# Fitting a minibinder to a MarR family protein

The site on this MarR family protein from Occultella is a helical surface crowded with arginine and lysine, with a few nonpolar side chains among them. Charged groups are comfortable in water, so a binder that covers them has to repay the hydration they lose. All binding effects and structures described here come from computation, and none has been measured at the bench.

Target sequence: MTEPNDSPTDPVDAIERDWHRERPDLDVSSIAVITRIRRTAKLLRLRRSRLLRGLGTDDATLDLLSTIRRSGPPYELTPGQLAERTLVTSGAVSQRLTRAEAAALVTRRTSTRDSRSVVVALTPAGQDLLEATVTALFADEEATLAGFAAADRSAFVDLLRRYLDTLGSLEE

Starting binder, 82 residues: GKTLQQIYNEALDYVDARIEKIAKERGDSPLQVENLLEDGLDYLEAKFEKFEAEKAEDGSMTVDEFEQKMENAADEFLEANQ

Backbone model:
Amino acid sequence: MTEPNDSPTDPVDAIERDWHRERPDLDVSSIAVITRIRRTAKLLRLRRSRLLRGLGTDDATLDLLSTIRRSGPPYELTPGQLAERTLVTSGAVSQRLTRAEAAALVTRRTSTRDSRSVVVALTPAGQDLLEATVTALFADEEATLAGFAAADRSAFVDLLRRYLDTLGSLEE
Amino acid sequence: GKTLQQIYNEALDYVDARIEKIAKERGDSPLQVENLLEDGLDYLEAKFEKFEAEKAEDGSMTVDEFEQKMENAADEFLEANQ
């Protein structure tokens, strides 16, 4: 017969119980928080991957298109600016651009004043895909948060912000 | 013909469906399933990037050859995890 339990149990509870059993000498209570954070990140990553696949795209393409869009009118950047803003290697940028251009999501053109310069711009199809993808992503994220009361959601943001600040300070 | 993006996304969908089938048959826990799904995603992302770079360097690699390499990678992952 199991003991009474006032709250739901989940697989992370089992991990905590196992470690408490195997190392009763250790305080393993961090598992309740840290392992759930790690599981949450994994589940969100898997969910995002499935959503993007259903839209015929991926994270690398989304990152590329959104970076160009956030640069403002006329929505064009050089490959070097893209590498700097996306924080990936120039080789990775080149591969992402080749794929996006083949999908007609971006176009390349040489500058008329500097024939050695190439600029990358969103096509109408690239703009449409980006808008649909961003709309779907934020709608999905809101759906995953819909069960929180407003006060609980605000408290969650505050606790996460404070913990991130703590982790950032420790890395100094 | 298929794009590299379609090939990649199809490989991901295939691996996910096969992991869920294998996991159901084995009685894997939710955490074990989640770990396998993430491992499959990591594996295929790395393979996609590798093969994409190889295709860019080797002008003779066809889209069909790229697809075969991605399919092989998916099957290798699944074989290792059965």

The binder meets the target with helices 1 and 2. Each variant is built on and compared with the baseline, the best design so far. Swaps are always in the binder.

## Helix 1 and the ends of helix 2

We begin with D13->N + L31->M. D13 forms a salt bridge with target R53, while L31 rests against target P11, I15 and R39. Predicted binding is essentially unchanged. N13 hydrogen-bonds to R53 and M31 keeps the leucine's partners, so a neutral polar group seems adequate at 13. The starting design remains the baseline.

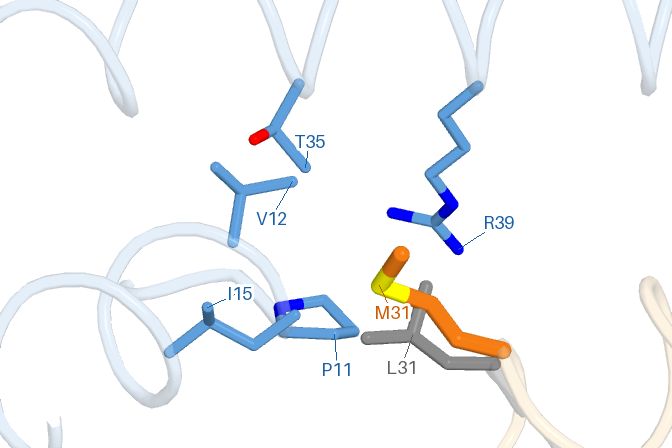
L31->M near target P11, I15 and R39, with the old side chain gray, the new one orange and target residues blue. Dashes in these pictures mark polar contacts in a single prediction; a bond that most other predictions lack is treated as absent in the text.

In L12->P + L37->S + E52->I, the leucines being replaced lie against target R53 and L46 respectively, and the glutamate pairs with target R99. The predicted loss is large, with no reliable docking. Proline may distort helix 1, serine offers less nonpolar surface and isoleucine cannot form a salt bridge; any of these could be responsible.

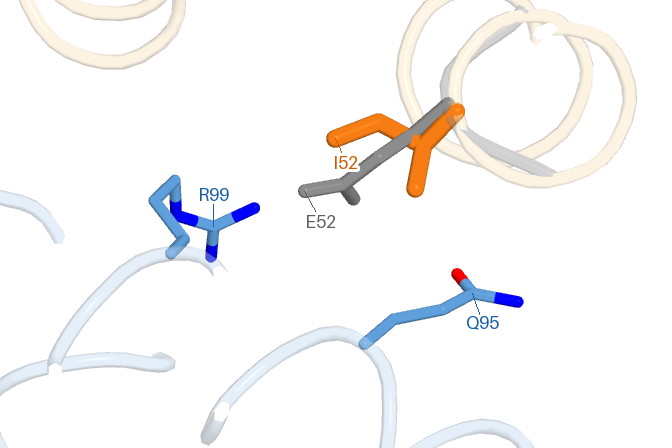
E52->I near target Q95 and R99, with the variant overlaid on the baseline's pose.

A53->K changes a binder alanine that only grazes target Q95. Predicted affinity stays about level. The lysine hardly reaches Q95 either, and although binder E52 picks up a hydrogen bond to that glutamine, it brings no evident benefit.

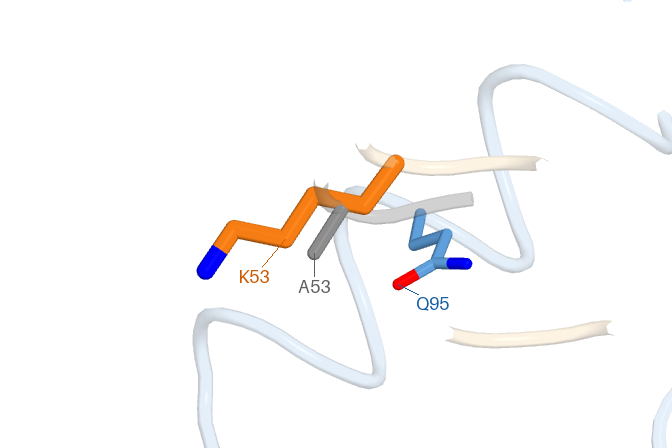
A53->K beside target Q95.

L31->M on its own revisits the leucine against target P11, I15 and R39. There is no appreciable predicted gain or loss. Methionine covers the same patch, as one might expect of a flexible nonpolar side chain of similar size.

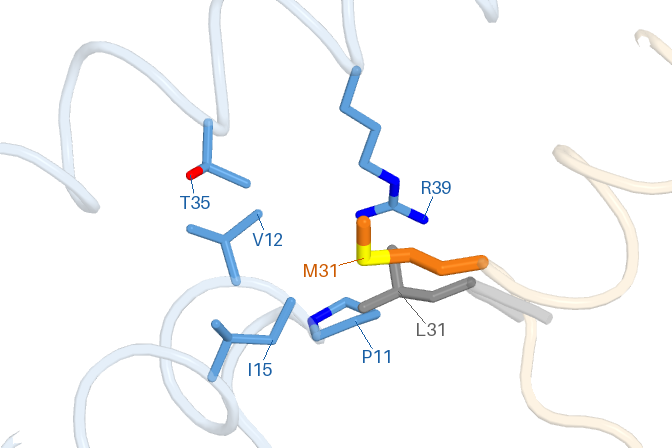
L31->M among target P11, V12, I15, T35 and R39.

L31->F puts an aromatic ring in place of that same leucine. Predicted binding again holds steady. The ring touches target P11, I15 and R39 too, suggesting a patch that has room for extra bulk but does not reward it. The baseline is still the starting design.

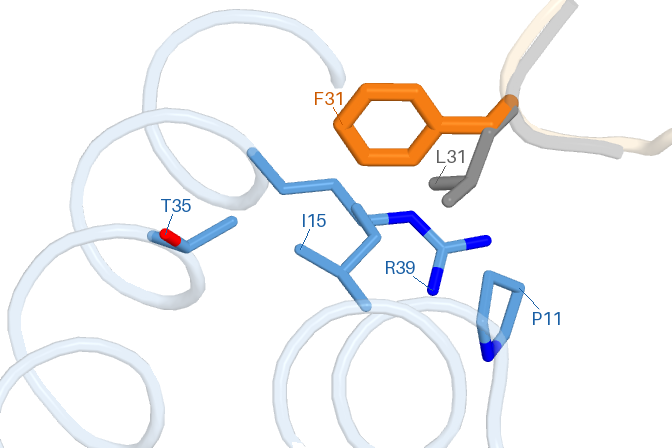
L31->F with target P11, I15, T35 and R39.

## Along the target's basic helix

D16->E + E34->Q alters two acids: D16 pairs with target R53, and E34 pairs with target R39 while leaning on L43. Predicted binding is much weaker, and the complex has no well-defined arrangement. Either the longer reach at 16 or the missing charge at 34 could upset a salt bridge, but their effects cannot be separated.

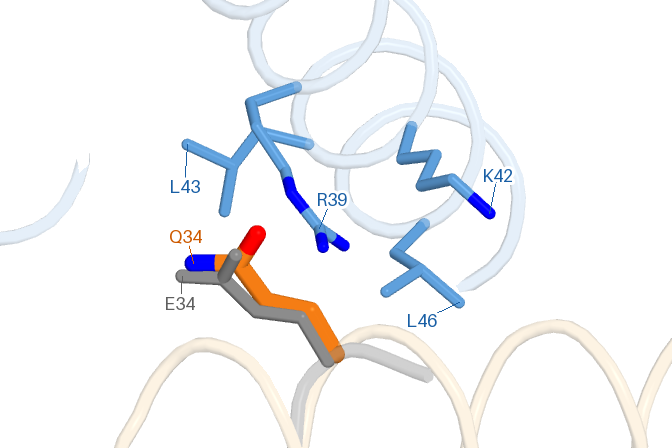
E34->Q near target R39, K42, L43 and L46.

E38->R reverses the charge of a glutamate that lies along target K42 and forms salt bridges with both K42 and R45. Predicted affinity is far lower, and the binder finds no convincing placement. This swap stands alone, so the cost belongs to position 38. Most likely, attraction to the neighboring bases has turned into repulsion.

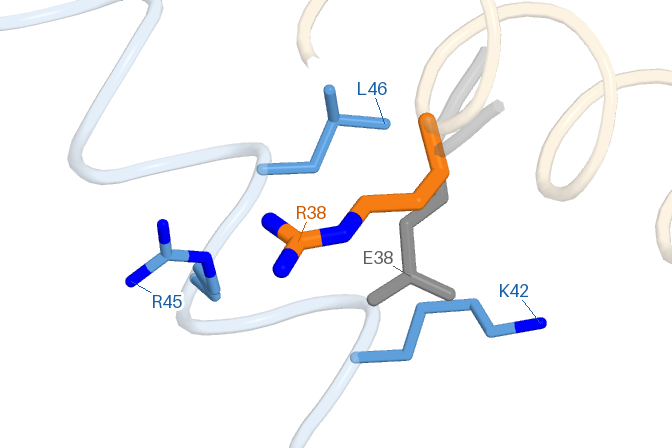
E38->R facing target K42, R45 and L46.

Next is N35->Q + L41->D. The asparagine hydrogen-bonds to target K42, and the leucine sits against target R45 and S49. A large predicted loss follows, leaving the binding geometry uncertain. An acid near arginine sounds attractive, but aspartate cannot reproduce leucine's packing, and glutamine's extra length may also spoil the hydrogen bond.

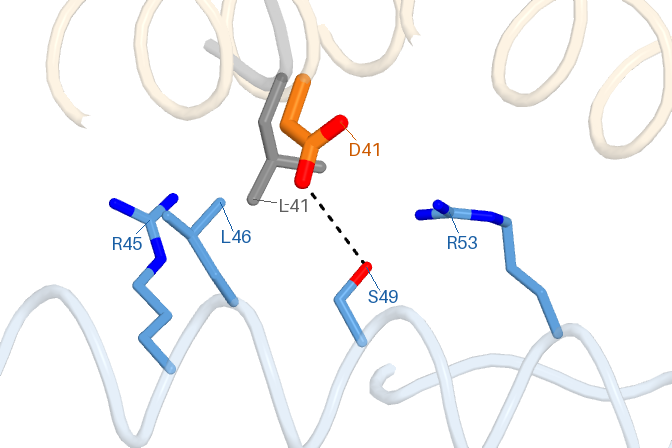
L41->D near target R45, L46, S49 and R53.

E38->R + E52->P replaces the glutamate paired with target K42 and R45 and the one paired with target R99. Predicted binding is weaker. R38 lies against the like-charged K42, a plausible penalty, and P52 just brushes target Q95. New contacts form from binder L4, Y8 and E34 to target R99, D58 and K42, respectively. The contacts do not explain why the loss is milder than with E38->R alone.

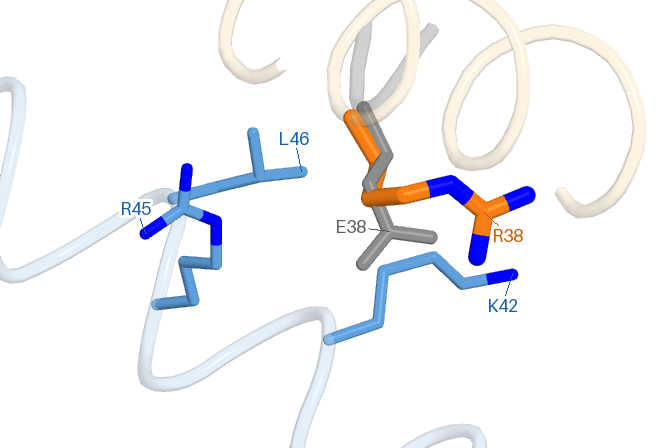
E38->R beside target K42, R45 and L46.

With N9->L + D16->Y + E34->W, polar residues give way to bulkier, less polar ones. N9 touches target R53 and hydrogen-bonds to the backbone of target T57; D16 and E34 pair with target R53 and R39. Predicted affinity drops sharply, and no dependable complex emerges. The added surface apparently cannot make up for the polar pairings. None of these swaps is carried forward.

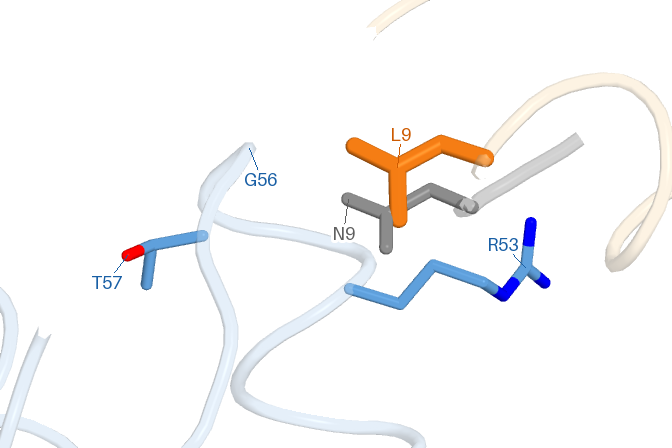
N9->L near target R53, G56 and T57.

## From the P11 patch to R99

L31->I + A80->E combines a change to the leucine against target P11, I15 and R39 with one in binder helix 3, where A80 has no persistent target contact. The result is a predicted gain, and this variant becomes the baseline. I31 keeps P11 and R39 but lets go of I15, while E80 stays clear of the interface. The contacts offer no obvious explanation. Isoleucine's shape or the added negative charge could help, and neither is tested alone.

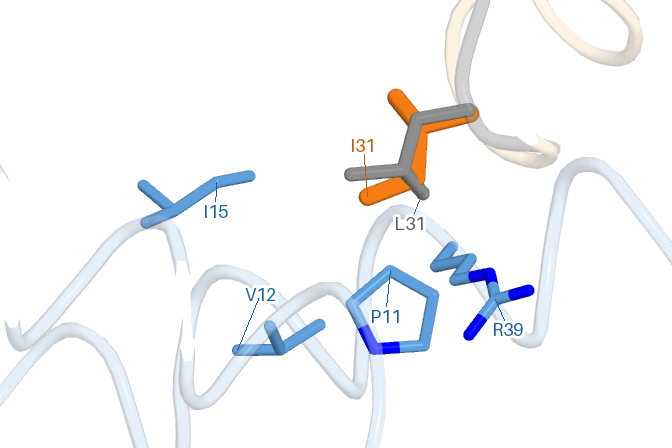
L31->I near target P11, V12, I15 and R39.

Q5->H + D16->N + E52->P takes out a glutamine resting on target T57 and D58, along with the acids paired with target R53 and R99. Predicted binding is far weaker, without a trustworthy docking. Removing these charges and putting proline in helix 2 are plausible causes, though the histidine may contribute.

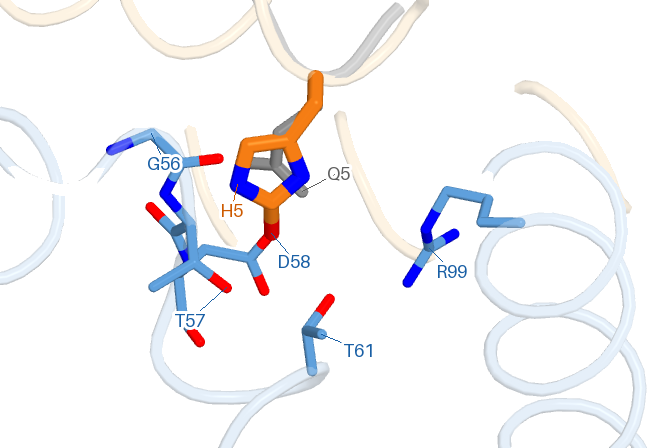
Q5->H near target G56, T57, D58, T61 and R99.

E34->R + L37->M + E38->Y rewrites the middle of helix 2, where E34 pairs with target R39, L37 meets target L46, and E38 pairs with target K42 and R45. This gives a large predicted loss and no settled position on the target. Exchanging both acids for a base and an aromatic probably ruins the charge match, so we learn little about methionine at 37.

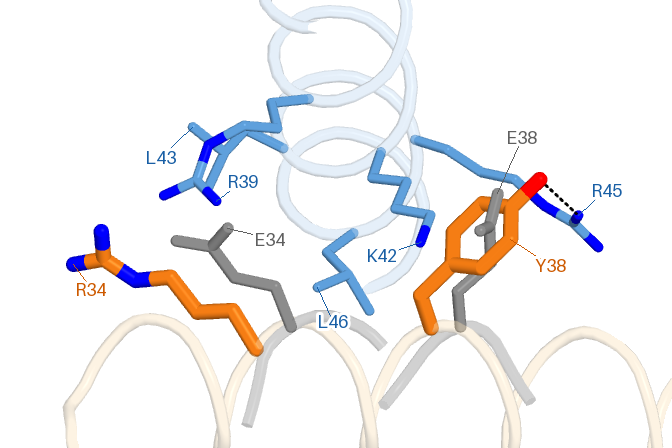
E38->Y and E34->R opposite target R39, K42, L43, R45 and L46.

In I31->V + L41->N + E52->D, I31 starts out against target P11 and R39, L41 against target R45 and S49, and E52 against target R99. Predicted affinity is much lower. V31 touches only R39, N41 trades packing for a hydrogen bond to S49, and D52 keeps the salt bridge without packing on R99. Binder E49 adds a backbone hydrogen bond with target Q95. The new polar contacts seem a poor exchange for the lost packing.

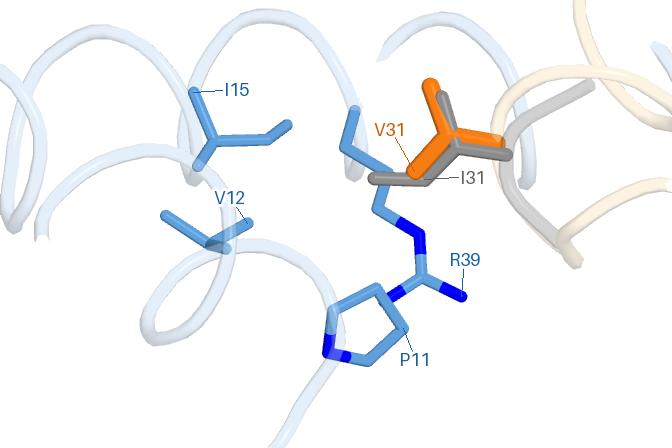
I31->V near target P11, V12, I15 and R39.

L37->P + L41->H replaces leucines a turn apart, one on target L46 and the other on target R45 and S49. Predicted binding weakens greatly, and the binder's placement is unresolved. A mid-helix proline may bend the binding surface, and histidine is a more polar substitute for leucine.

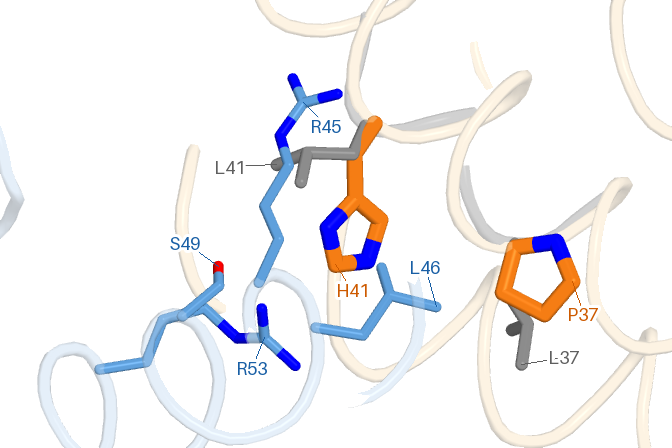
L41->H and L37->P near target R45, L46, S49 and R53.

P30->Y + E34->D + E52->L changes the proline on target P11, the glutamate on target R39 and L43, and the glutamate paired with target R99. The predicted loss is again large. Y30 only skims R39, D34 keeps its salt bridge but loses its packing, and L52 touches R99 without pairing with its charge. Each position gives something up, so the cost may be shared. The baseline remains L31->I + A80->E.

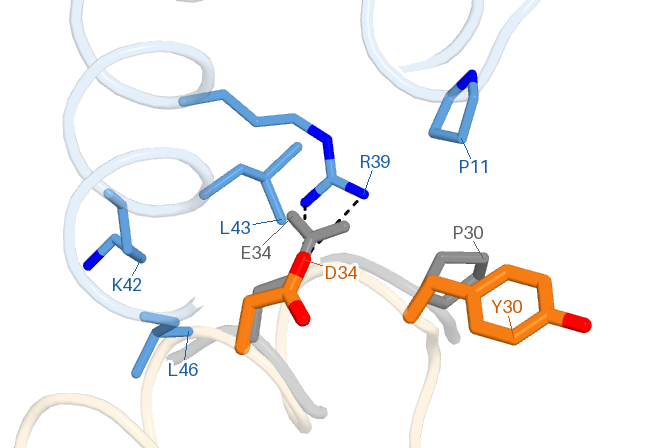
E34->D and P30->Y near target P11, R39, K42, L43 and L46.

## Around target R39, D58 and R99

Now take P30->E + F48->N + E49->D. P30 rests on target P11, F48 rests on target R99, and E49 has no lasting target contact. Predicted binding is stronger, and the baseline takes all three swaps. E30 forms a salt bridge with target R39. D49 forms one with R99 and also lies against target Q95, with a backbone hydrogen bond between them. N48 makes only glancing contact with Q95 and R99, and binder Q5 exchanges packing on target D58 for a hydrogen bond. The new salt bridges are a likely reason, though no swap is isolated.

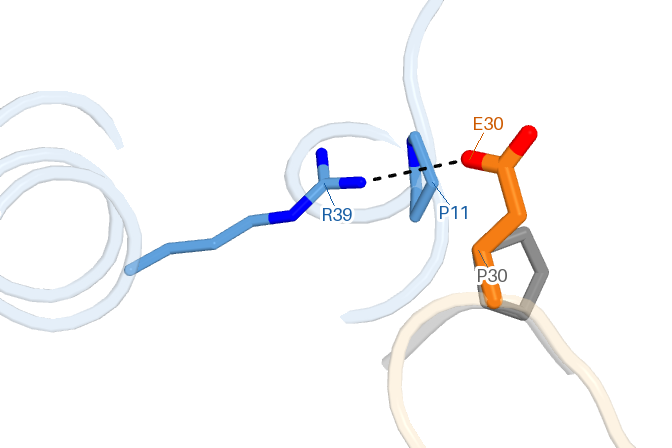
P30->E beside target P11 and R39.

N48->R replaces that asparagine, which scarcely reaches target Q95 and R99. Predicted affinity is higher, making this the new baseline. R48 forms a salt bridge with target D58 and packs against R99, while binder Q5 loses its hydrogen bond to D58. Reaching the acid apparently outweighs approaching a like charge, perhaps because binder D49 and E52 already pair with R99.

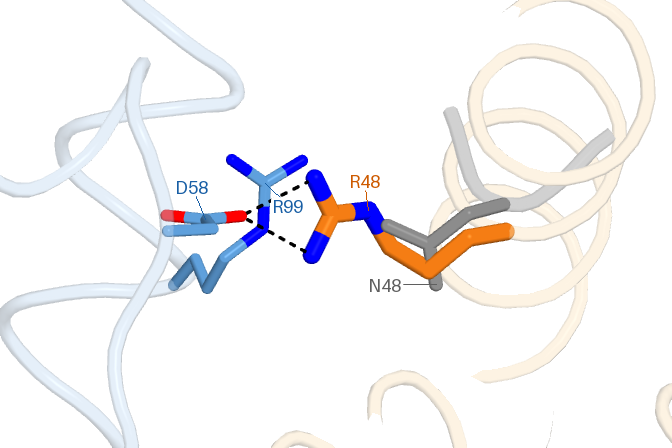
N48->R with target D58 and R99.

## What this target wants from a binder

That variant is the best of the run, with a confidently modelled interface and far stronger predicted binding than the start. It differs by P30->E + L31->I + F48->R + E49->D + A80->E.

Final sequence: GKTLQQIYNEALDYVDARIEKIAKERGDSEIQVENLLEDGLDYLEAKRDKFEAEKAEDGSMTVDEFEQKMENAADEFLEENQ

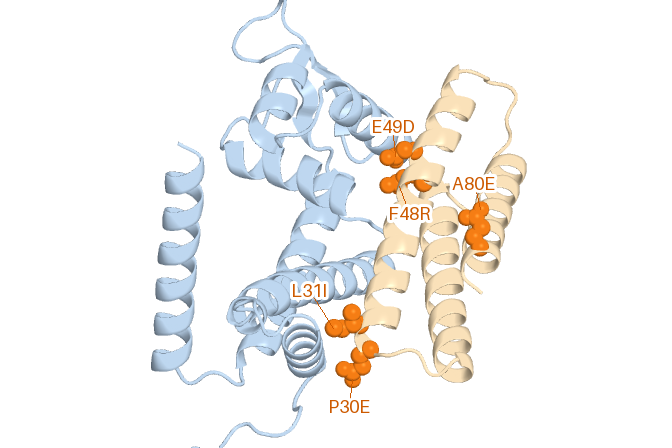
The final complex, with the target pale blue, the binder pale orange and side chains that differ from the start as orange spheres.

The predictions favor acids placed to meet the target's bases: binder D16 at R53, E30 and E34 at R39, E38 and D42 at K42 or R45, and D49 and E52 at R99. The evidence is most direct for E38; the others change only in combination or, like D42, not at all. Position 13 tolerates a neutral hydrogen-bonding group. Arginine is favored at binder position 48, where it can reach target D58.

The favored design also keeps nonpolar packing, with binder L12, L37 and L41 against target R53, L46 and R45, and polar contacts from binder N9 and N35 to target T57 and K42. Position 31 accepts leucine, methionine or phenylalanine, and has isoleucine in the best design.

The predictions argue against a positive charge at 38. With less certainty, since those swaps come in groups, they also discourage proline within the contact helices, polar replacements for the leucines at 37 and 41, and shortening or neutralizing the glutamates at 34 and 52.